Antibody Fv variants against a DUF6894 family protein from Sphingomonadales

Target sequence: MPRYFFHLYDDIVLHDEEGIELPDIAAARDEAVRAAREMACQEVQNGKLSLHHRIEVEDEQNRPVLTLPFKAAFAVEDKSAG

Starting Fv, numbered sequentially along each chain: VH: QVQLVESGGGLVKPGGSLRLSCAASGFLLKKPSTNWVRQAPGKGLEWVGRINSKKRGGTTDHAAPVKGRFAISRDDSENTLYLQMNSLKTEDTAVYYCTTWLPEPDPYSPKWIYVWGQGTMVTVSS VL: DIQMTQSPSSLSASVGDRVTITCRAGQSPEYVVNWYQQKPGKAPKLLIYANGTLASGVPSRFSGSGSGTDFTLTISSLQREDFATYYCQQPGDDESFGGGTKVEIK

Modelled complex:
């Protein structure tokens, strides 16, 4: 089963050294969304949200297979601008 | 600065053998997977094979047209990748590149890069 | 193995035109696609990886999109320096490349 590695890129890089065995890239995308949402929630709890942060997914052949910016993991609505 | 430099190309007769080298600087070849890619004159790019990272056992994969004739190896102490080419055919005539994915060490916008060497020309002809 | 079918094989366009190049994977709809530019006499260079991530130093007029088996490279406003051959590639078990698209500036 393929193993994928989920690296967090913010002001520093947090490398995933263990990785996760997942059946395909679609599953890896779902995991990247989940991880981005989790990290964004933690940032919000600390009073900040940096939408330029992203998850970079690497495969077992050390190839980049997915880039997921936090802004792609959820919608931000602000209807007060007027 | 990261760099890949191929060498060992030349003229060889059909049925002959040749060994290409790819010297790496600025990173350790054992860490990523590294590829050989070739391009026949006036033609497109064709993947030849790969050696996987040492962490993944250093296993090799080859494209069907070269399987059994070409072998990829890596010398960690010399930080050099090799392509041993045997039973050469005229259709093996090409520029041969070594390539690898690396993360770019840019603290402001770290992205992936795909490093290509300059290439080395192999001509298989009577 | 997955074959990458790239089209068109060549095209001519004027500076300022929008150019679209397509790449179709055979049977593996979960594959991702990388795009490379090669100018005559030079090694290829990476433009876009993982379908749509722009490589460093590549102008924003280049973009990549697609999913499943259909992928596109778009140049929004063609420049003289964009005369080149473009290749798609899928990073599967083999590293199959498309056949290339030669872009000629009118």
């Amino acid at each position: 089963m393929p193993r994928y590695f989920f690296h967090l890129y913010d002001d520093i890089v947090l490398h995933d050294e263990e990785g996760i065995e997942l059946p395909d890239i679609a599953a890896a995308r779902d995991e990247a969304v989940r991880a981005a949402r989790e990290m964004a929630c933690q940032e919000v709890q600390n009073g900040k949200l940096s939408l330029h942060h992203r998850i970079e997914v690497e495969d077992e052949q050390n190839r980049p297979v997915l880039t997921l910016p936090f802004k792609a993991a959820f919608a931000v609505e602000d209807k007060s601008a007027g | 600065q990261v760099q890949l430099v191929e060498s060992g190309g030349g003229l060889v007769k059909p049925g002959g053998s040749l060994r290409l080298s790819c010297a790496a600087s600025g990173f350790l070849l054992k860490k990523p997977s590294t590829n050989w890619v070739r391009q026949a004159p006036g033609k497109g790019l064709e993947w030849v094979g790969r050696i996987n990272s040492k962490k993944r056992g250093g296993t090799t994969d080859h494209a069907a047209p070269v399987k059994g004739r070409f072998a990829i190896s890596r010398d960690d102490s010399e930080n050099t990748l090799y392509l041993q080419m045997n039973s050469l055919k005229t259709e093996d005539t090409a520029v041969y590149y070594c390539t690898t994915w690396l993360p770019e060490p840019d603290p402001y916008s770290p992205k992936w890069i795909y490093v290509w060497g300059q290439g080395t020309m192999v001509t298989v002809s009577s | 193995d997955i074959q990458m079918t790239q089209s068109p094989s060549s095209l001519s366009a004027s500076v300022g035109d929008r150019v679209t190049i397509t790449c179709r994977a055979g049977q593996s709809p979960e594959y991702v696609v990388n795009w490379y530019q090669q100018k005559p006499g030079k090694a290829p260079k990476l433009l876009i990886y993982a379908n749509g991530t722009l490589a460093s130093g590549v102008p924003s007029r280049f973009s990549g999109s697609g999913s499943g088996t259909d992928f596109t490279l778009t140049i929004s406003s063609l420049q003289r320096e964009d005369f080149a051959t473009y290749y798609c590639q899928q990073p599967g078990d083999d590293e199959s490349f498309g056949g290339g698209t030669k872009v000629e500036i009118k």

All structures and binding effects here were predicted rather than measured, and may be mistaken.

1. Relative to the starting design, the first reference, swapping VL Tyr49 to Ala, Thr53 to Pro and Gly92 to Lys weakened the predicted interaction. Framework Tyr49 had rested on target Pro64, Thr53 had grazed target Thr67, and the Gly92 backbone had hydrogen-bonded to target Arg63. The variant could not be placed reliably, leaving the cause open.

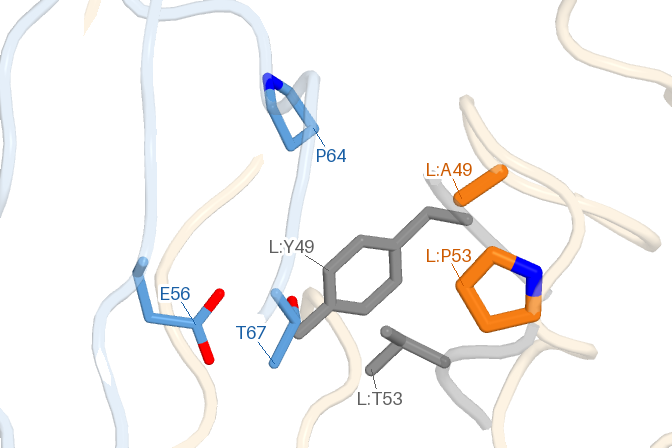
VL Tyr49 to Ala and Thr53 to Pro near target Glu56, Pro64 and Thr67, with old side chains gray, new ones orange and the target blue. In every panel, a dashed line is a polar contact in that particular model; the text goes by what most predictions agree on, which may be fewer bonds.

2. The computed outcome for VH Arg56 to Leu, VH Pro110 to Arg and VL Pro91 to Val was a wash against the reference. Leu56 shed a like-charge pairing with target Arg3 but lost target Phe5. Arg110 added a hydrogen bond to the target Asp10 backbone, and Val91 still touched target Arg63. Gains and losses may have cancelled, and the reference stayed.

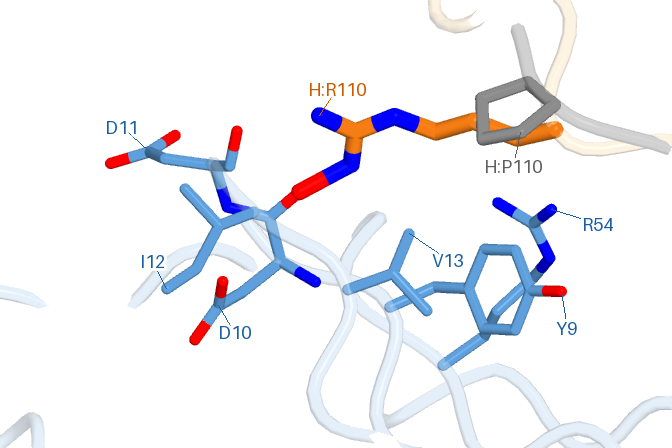
VH Pro110 to Arg beside target Tyr9, Asp10 and Arg54.

3. The read on VH Ser33 to His, VL Glu30 to Tyr and VL Tyr49 to Asp was a probable loss in predicted affinity. No dependable pose emerged. Ser33, in CDR-H1, had hydrogen-bonded to target Gln61 and Asn62, where histidine may be too bulky. Glu30 had touched target Ile25, and Asp49 removed the ring that had met target Pro64.

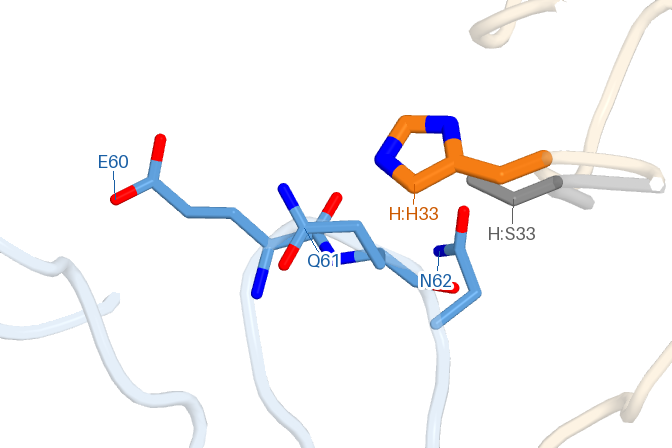
VH Ser33 to His, laid onto the earlier pose, near target Glu60, Gln61 and Asn62.

4. Carrying VH Ser109 to Thr and Trp112 to Lys, both in CDR-H3, the Fv was predicted to bind more strongly than the reference. Trp112 had lain against target Glu58, Asn62 and Pro64. In a shifted pose, Lys112 formed a salt bridge with Glu58 and hydrogen-bonded to Asn62. Position 109 made no steady contact either way, so charge pairing was the likelier explanation. This became the reference.

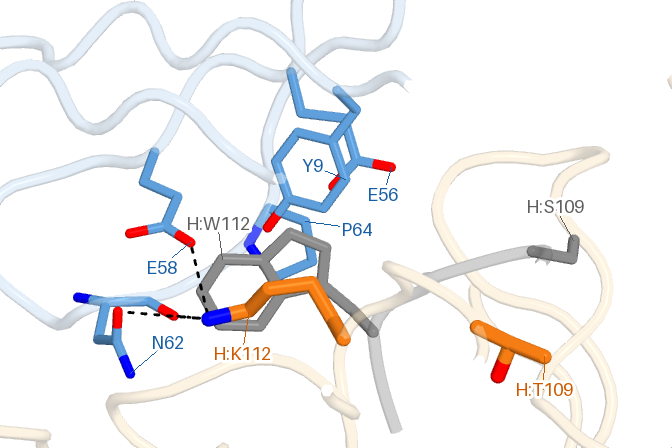
VH Trp112 to Lys and Ser109 to Thr with target Glu58, Asn62 and Pro64.

5. With VH Lys112 to Tyr, VL Thr53 to Asn and VL Gly92 to Ser, the complex was expected to form far less readily. The model found no convincing arrangement. Tyrosine could not supply the charge that had paired with target Glu58, though the VL swaps, near target Thr67 and Arg63, may also have mattered.

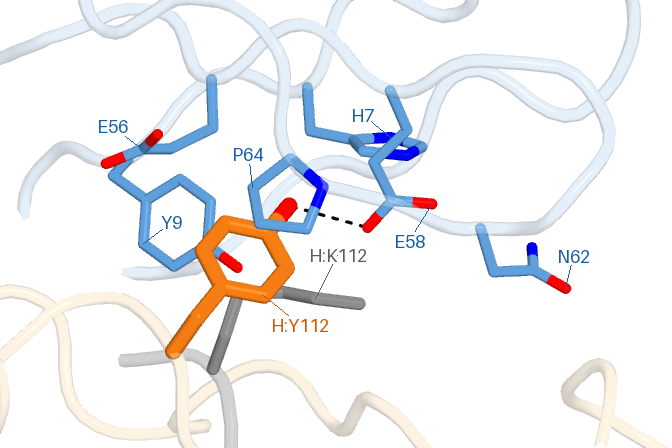
VH Lys112 to Tyr near target Glu58, Asn62 and Pro64.

6. Relative to the reference, VH Arg50 to Lys, Asn52 to Ser and Lys112 to Arg made the modelled interaction much weaker. Arg112 kept the salt bridge to target Glu58, and Lys50 touched target Gln61. However, Ser52 lost the hydrogen bond Asn52 had made to Gln61, and the pose moved, breaking bonds to the backbone of target Glu60 and Gln61. A positive charge at 112 was apparently not enough.

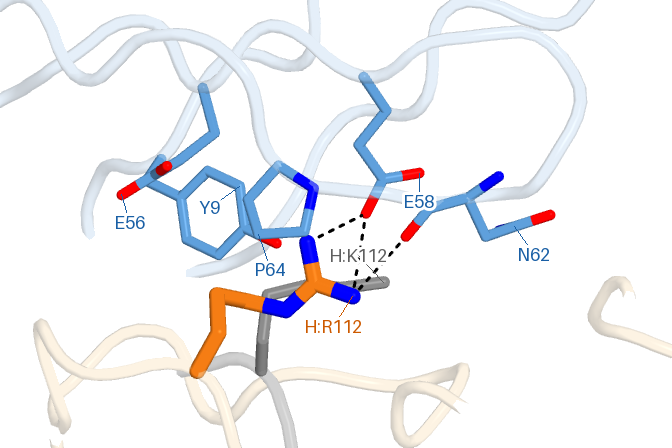
VH Lys112 to Arg near target Glu58, Asn62 and Pro64.

7. For VH Ser33 to Phe, Arg50 to Asn and Leu102 to Ile, the predicted outcome was a large loss. The binding mode was left uncertain. Asn50 removed a positive charge near target Arg63, but Phe33 put a bulky ring where serine had bonded to target Gln61, possibly crowding that loop. The Leu102 backbone had bonded to target Asn62.

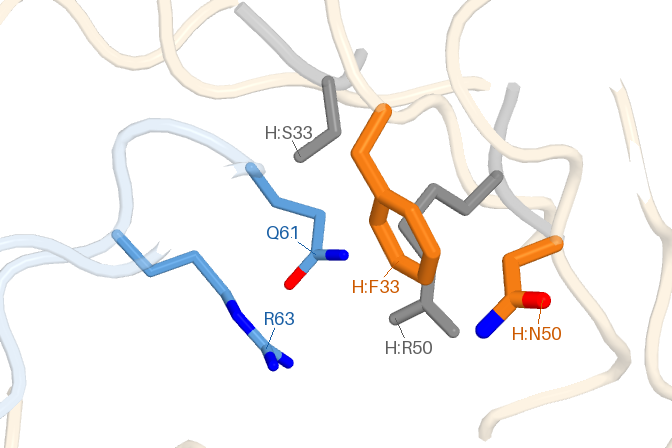
VH Ser33 to Phe and Arg50 to Asn near target Gln61 and Arg63.

8. The read on VL Tyr49 to Phe, Thr53 to Ile and Glu95 to Asp was probably a steep drop in computed affinity. No trustworthy pose was found. Phe49 lacked the hydroxyl that had bonded to target Glu56, Ile53 made a marginal contact site nonpolar, and the shorter Asp95 may have fallen short of target Arg63, the salt-bridge partner of Glu95.

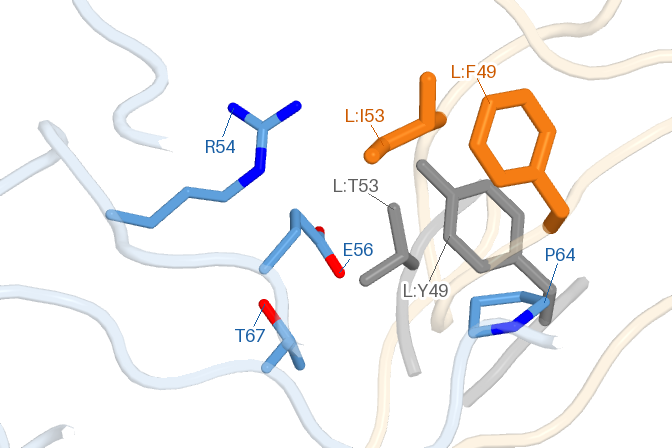
VL Tyr49 to Phe and Thr53 to Ile near target Arg54, Glu56, Pro64 and Thr67.

9. Carrying VH Arg50 to Ala, Asn52 to Leu and Pro105 to Asp, the Fv was predicted to be a far weaker binder than the reference. Its position on the target was unresolved. Leucine could not replace the Asn52 side-chain bond to target Gln61, Ala50 removed a long neighbouring side chain, and Pro105 had touched target Tyr9, Val13 and His15.

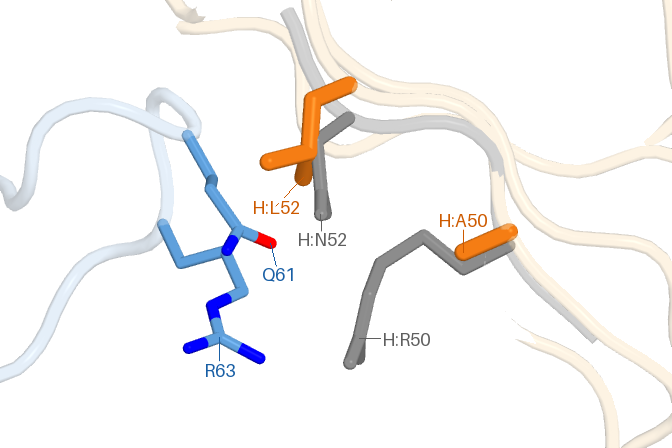
VH Asn52 to Leu and Arg50 to Ala, laid onto the earlier pose, near target Gln61 and Arg63.

10. After VH Ser33 to Ala and Lys112 to Tyr, the complex was expected to form less readily. Tyr112 sat on target Asn62 and Pro64 without the Glu58 salt bridge, and Ala33 held target Gln61 only through its backbone. The pose shifted and VL Glu30 paired with target Arg29, seemingly too little to compensate.

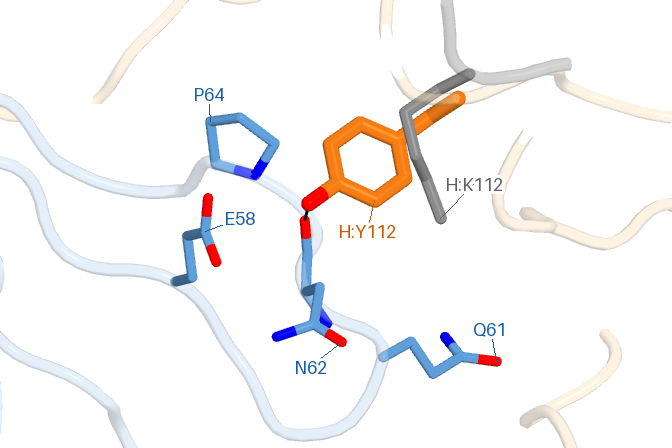
VH Lys112 to Tyr, with the old binder laid onto the new pose, near target Glu58, Asn62 and Pro64.

11. Relative to the reference, VH Arg56 to Phe, VH Pro105 to Asp and VL Pro91 to Ile strengthened the predicted interaction. In CDR-H2, Phe56 traded a salt bridge with target Glu60 for packing against Glu60 and Phe5, plausibly a good aromatic match. Ile91 settled against target Arg63, which proline had only brushed, and VL Tyr31 gained a hydrogen bond to target Tyr4. Asp105 made no steady contact. All three swaps entered the reference, with the credit unassigned.

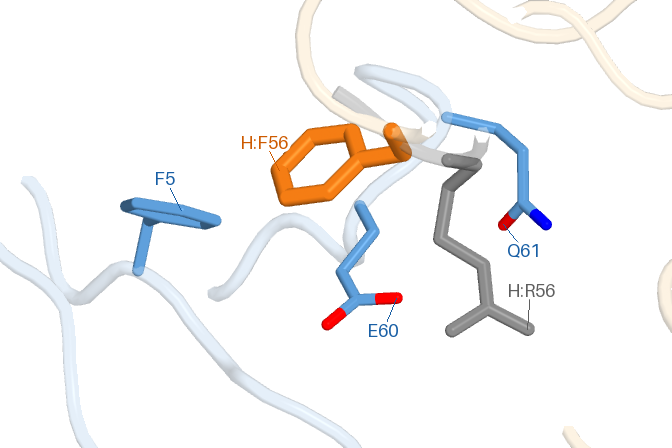
VH Arg56 to Phe beside target Phe5, Glu60 and Gln61.

12. The modelled outcome for VH Ser33 to Ala, Tyr108 to Pro and Lys112 to Tyr was a heavy loss against the reference. Tyr112 hydrogen-bonded to target Glu58, probably a poor substitute for the salt bridge. Ala33 touched target Gln61 without bonding to it, and Pro108 gave up the contact with target Ile12.

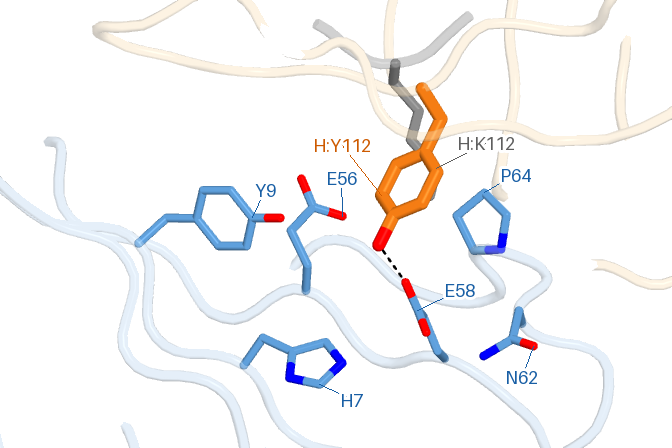
VH Lys112 to Tyr, with the old binder laid onto the new pose, near target Glu56, Glu58 and Pro64.

13. The read on VH Phe56 to Leu, VL Tyr31 to Ile and VL Gly92 to Pro was a likely loss in predicted affinity. Leu56 no longer reached target Phe5. In CDR-L1, Tyr31 had bonded to target Tyr4 and covered Ile25 and Val65, whereas the smaller Ile31 held none of them. Pro92 kept the backbone bond to target Arg63, so the missing rings were the likelier cause.

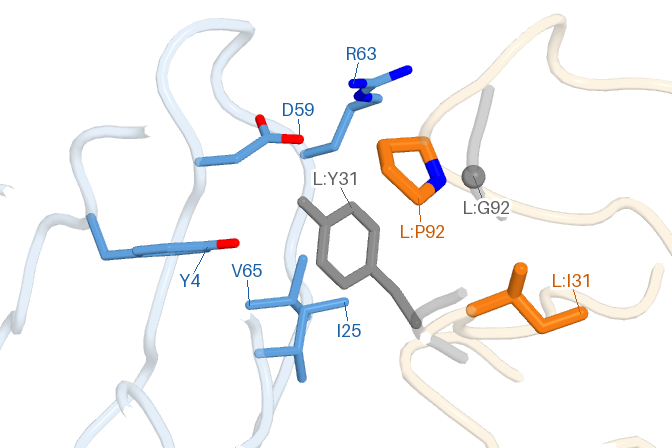
VL Tyr31 to Ile and Gly92 to Pro near target Tyr4, Ile25, Arg63 and Val65.

14. Carrying VH Pro32 to Leu, Thr34 to Met and Pro103 to Arg, the Fv was predicted to be a stronger binder than the reference. Pro103 had only skimmed target Asn62, but Arg103 extended from CDR-H3 to hydrogen-bond with target His15 and form a salt bridge with Glu17. That probably outweighed lost contacts at target Ile12 and Val13, since Leu32 hardly met the target and Met34 made no steady contact. This became the reference.

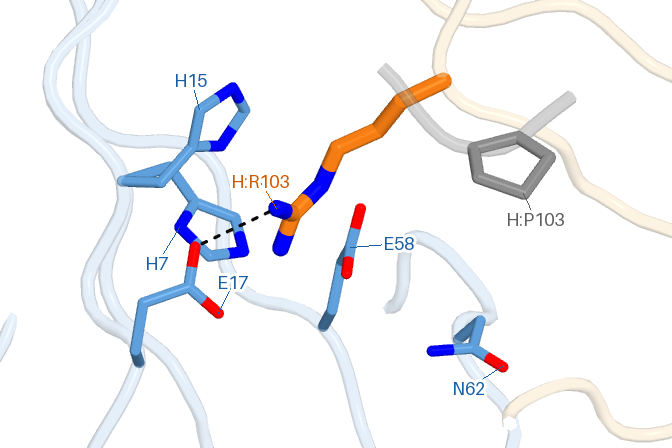
VH Pro103 to Arg beside target His15, Glu17 and Asn62.

15. With VH Lys112 to Glu, VL Tyr31 to Phe and VL Ile91 to Trp, the complex was expected to form much less readily. Glu112, presumably repelled by target Glu58, lost its contacts, as did Phe31, which lacked the hydroxyl for target Tyr4. Trp91 spread over target Arg63 and Pro64, but in the altered pose VL Tyr49 left target Glu56.

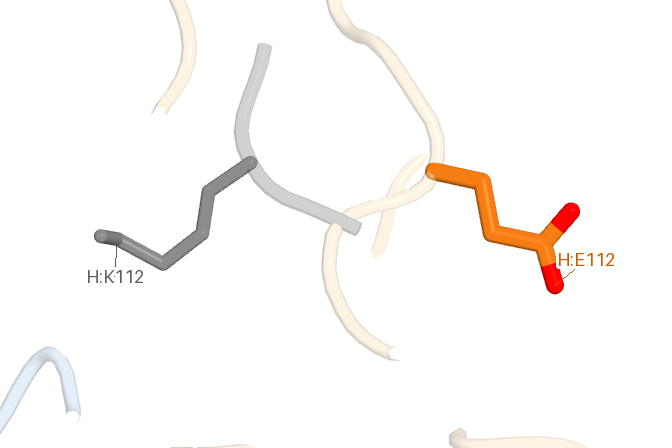
VH Lys112 to Glu, with the old binder laid onto the new pose and no target residue close enough to draw.

16. Relative to the reference, VH Phe56 to Leu and VL Gly92 to Leu made the computed interaction weaker. Leu56 again missed target Phe5. Leu92 touched target Ile25, and its backbone bond to target Arg63 passed to VL Ile91. VL Tyr31 lost target Tyr4 and Ile25, perhaps displaced by the new side chain.

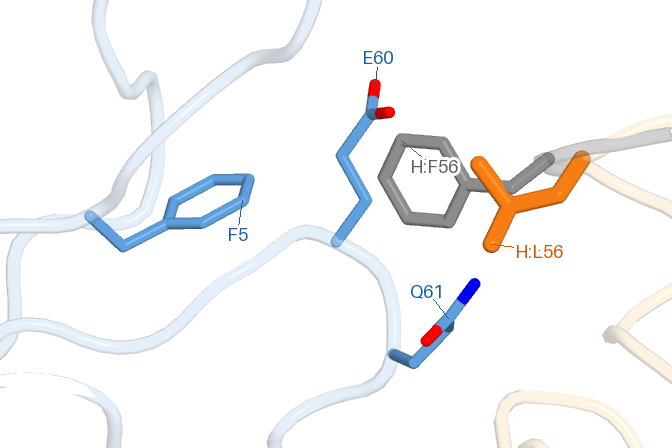
VH Phe56 to Leu beside target Phe5, Glu60 and Gln61.

The best design was that of trial 14, which combined the swaps of trials 4, 11 and 14. It had a confidently modelled interface and was predicted to bind far better than the start.

Final Fv: VH: QVQLVESGGGLVKPGGSLRLSCAASGFLLKKLSMNWVRQAPGKGLEWVGRINSKKFGGTTDHAAPVKGRFAISRDDSENTLYLQMNSLKTEDTAVYYCTTWLREDDPYTPKKIYVWGQGTMVTVSS VL: DIQMTQSPSSLSASVGDRVTITCRAGQSPEYVVNWYQQKPGKAPKLLIYANGTLASGVPSRFSGSGSGTDFTLTISSLQREDFATYYCQQIGDDESFGGGTKVEIK

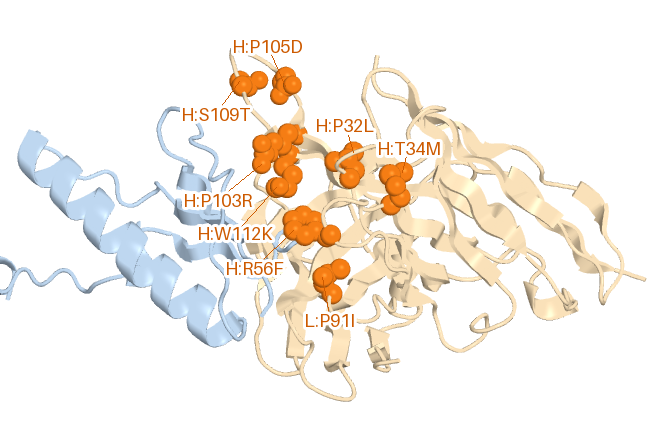
The final complex, with the target pale blue, the binder pale orange and side chains that differ from the start as orange spheres.

No swap was tested alone, so preferences at single positions remained inferences. The predictions favored positive side chains facing the target's acidic residues: VH Lys112 at Glu58 and VH Arg103 at Glu17, beside His15. They also favored an aromatic VH Phe56 against target Phe5, and tyrosines at VL 31 and 49, whose rings packed while their hydroxyls bonded to target Tyr4 and Glu56.

Along the target stretch from Gln61 to Pro64, the favored design kept small, polar VH Ser33 and Asn52 at Gln61, with VH Trp101 lying across the following residues. Target Arg63 was held by nonpolar VL Ile91, the backbone of VL Gly92 and acidic VL Glu95. The predictions argued against tyrosine or glutamate at VH 112, bulk at VH 33, replacing VH Asn52 or either VL tyrosine, and adding a side chain at VL 92.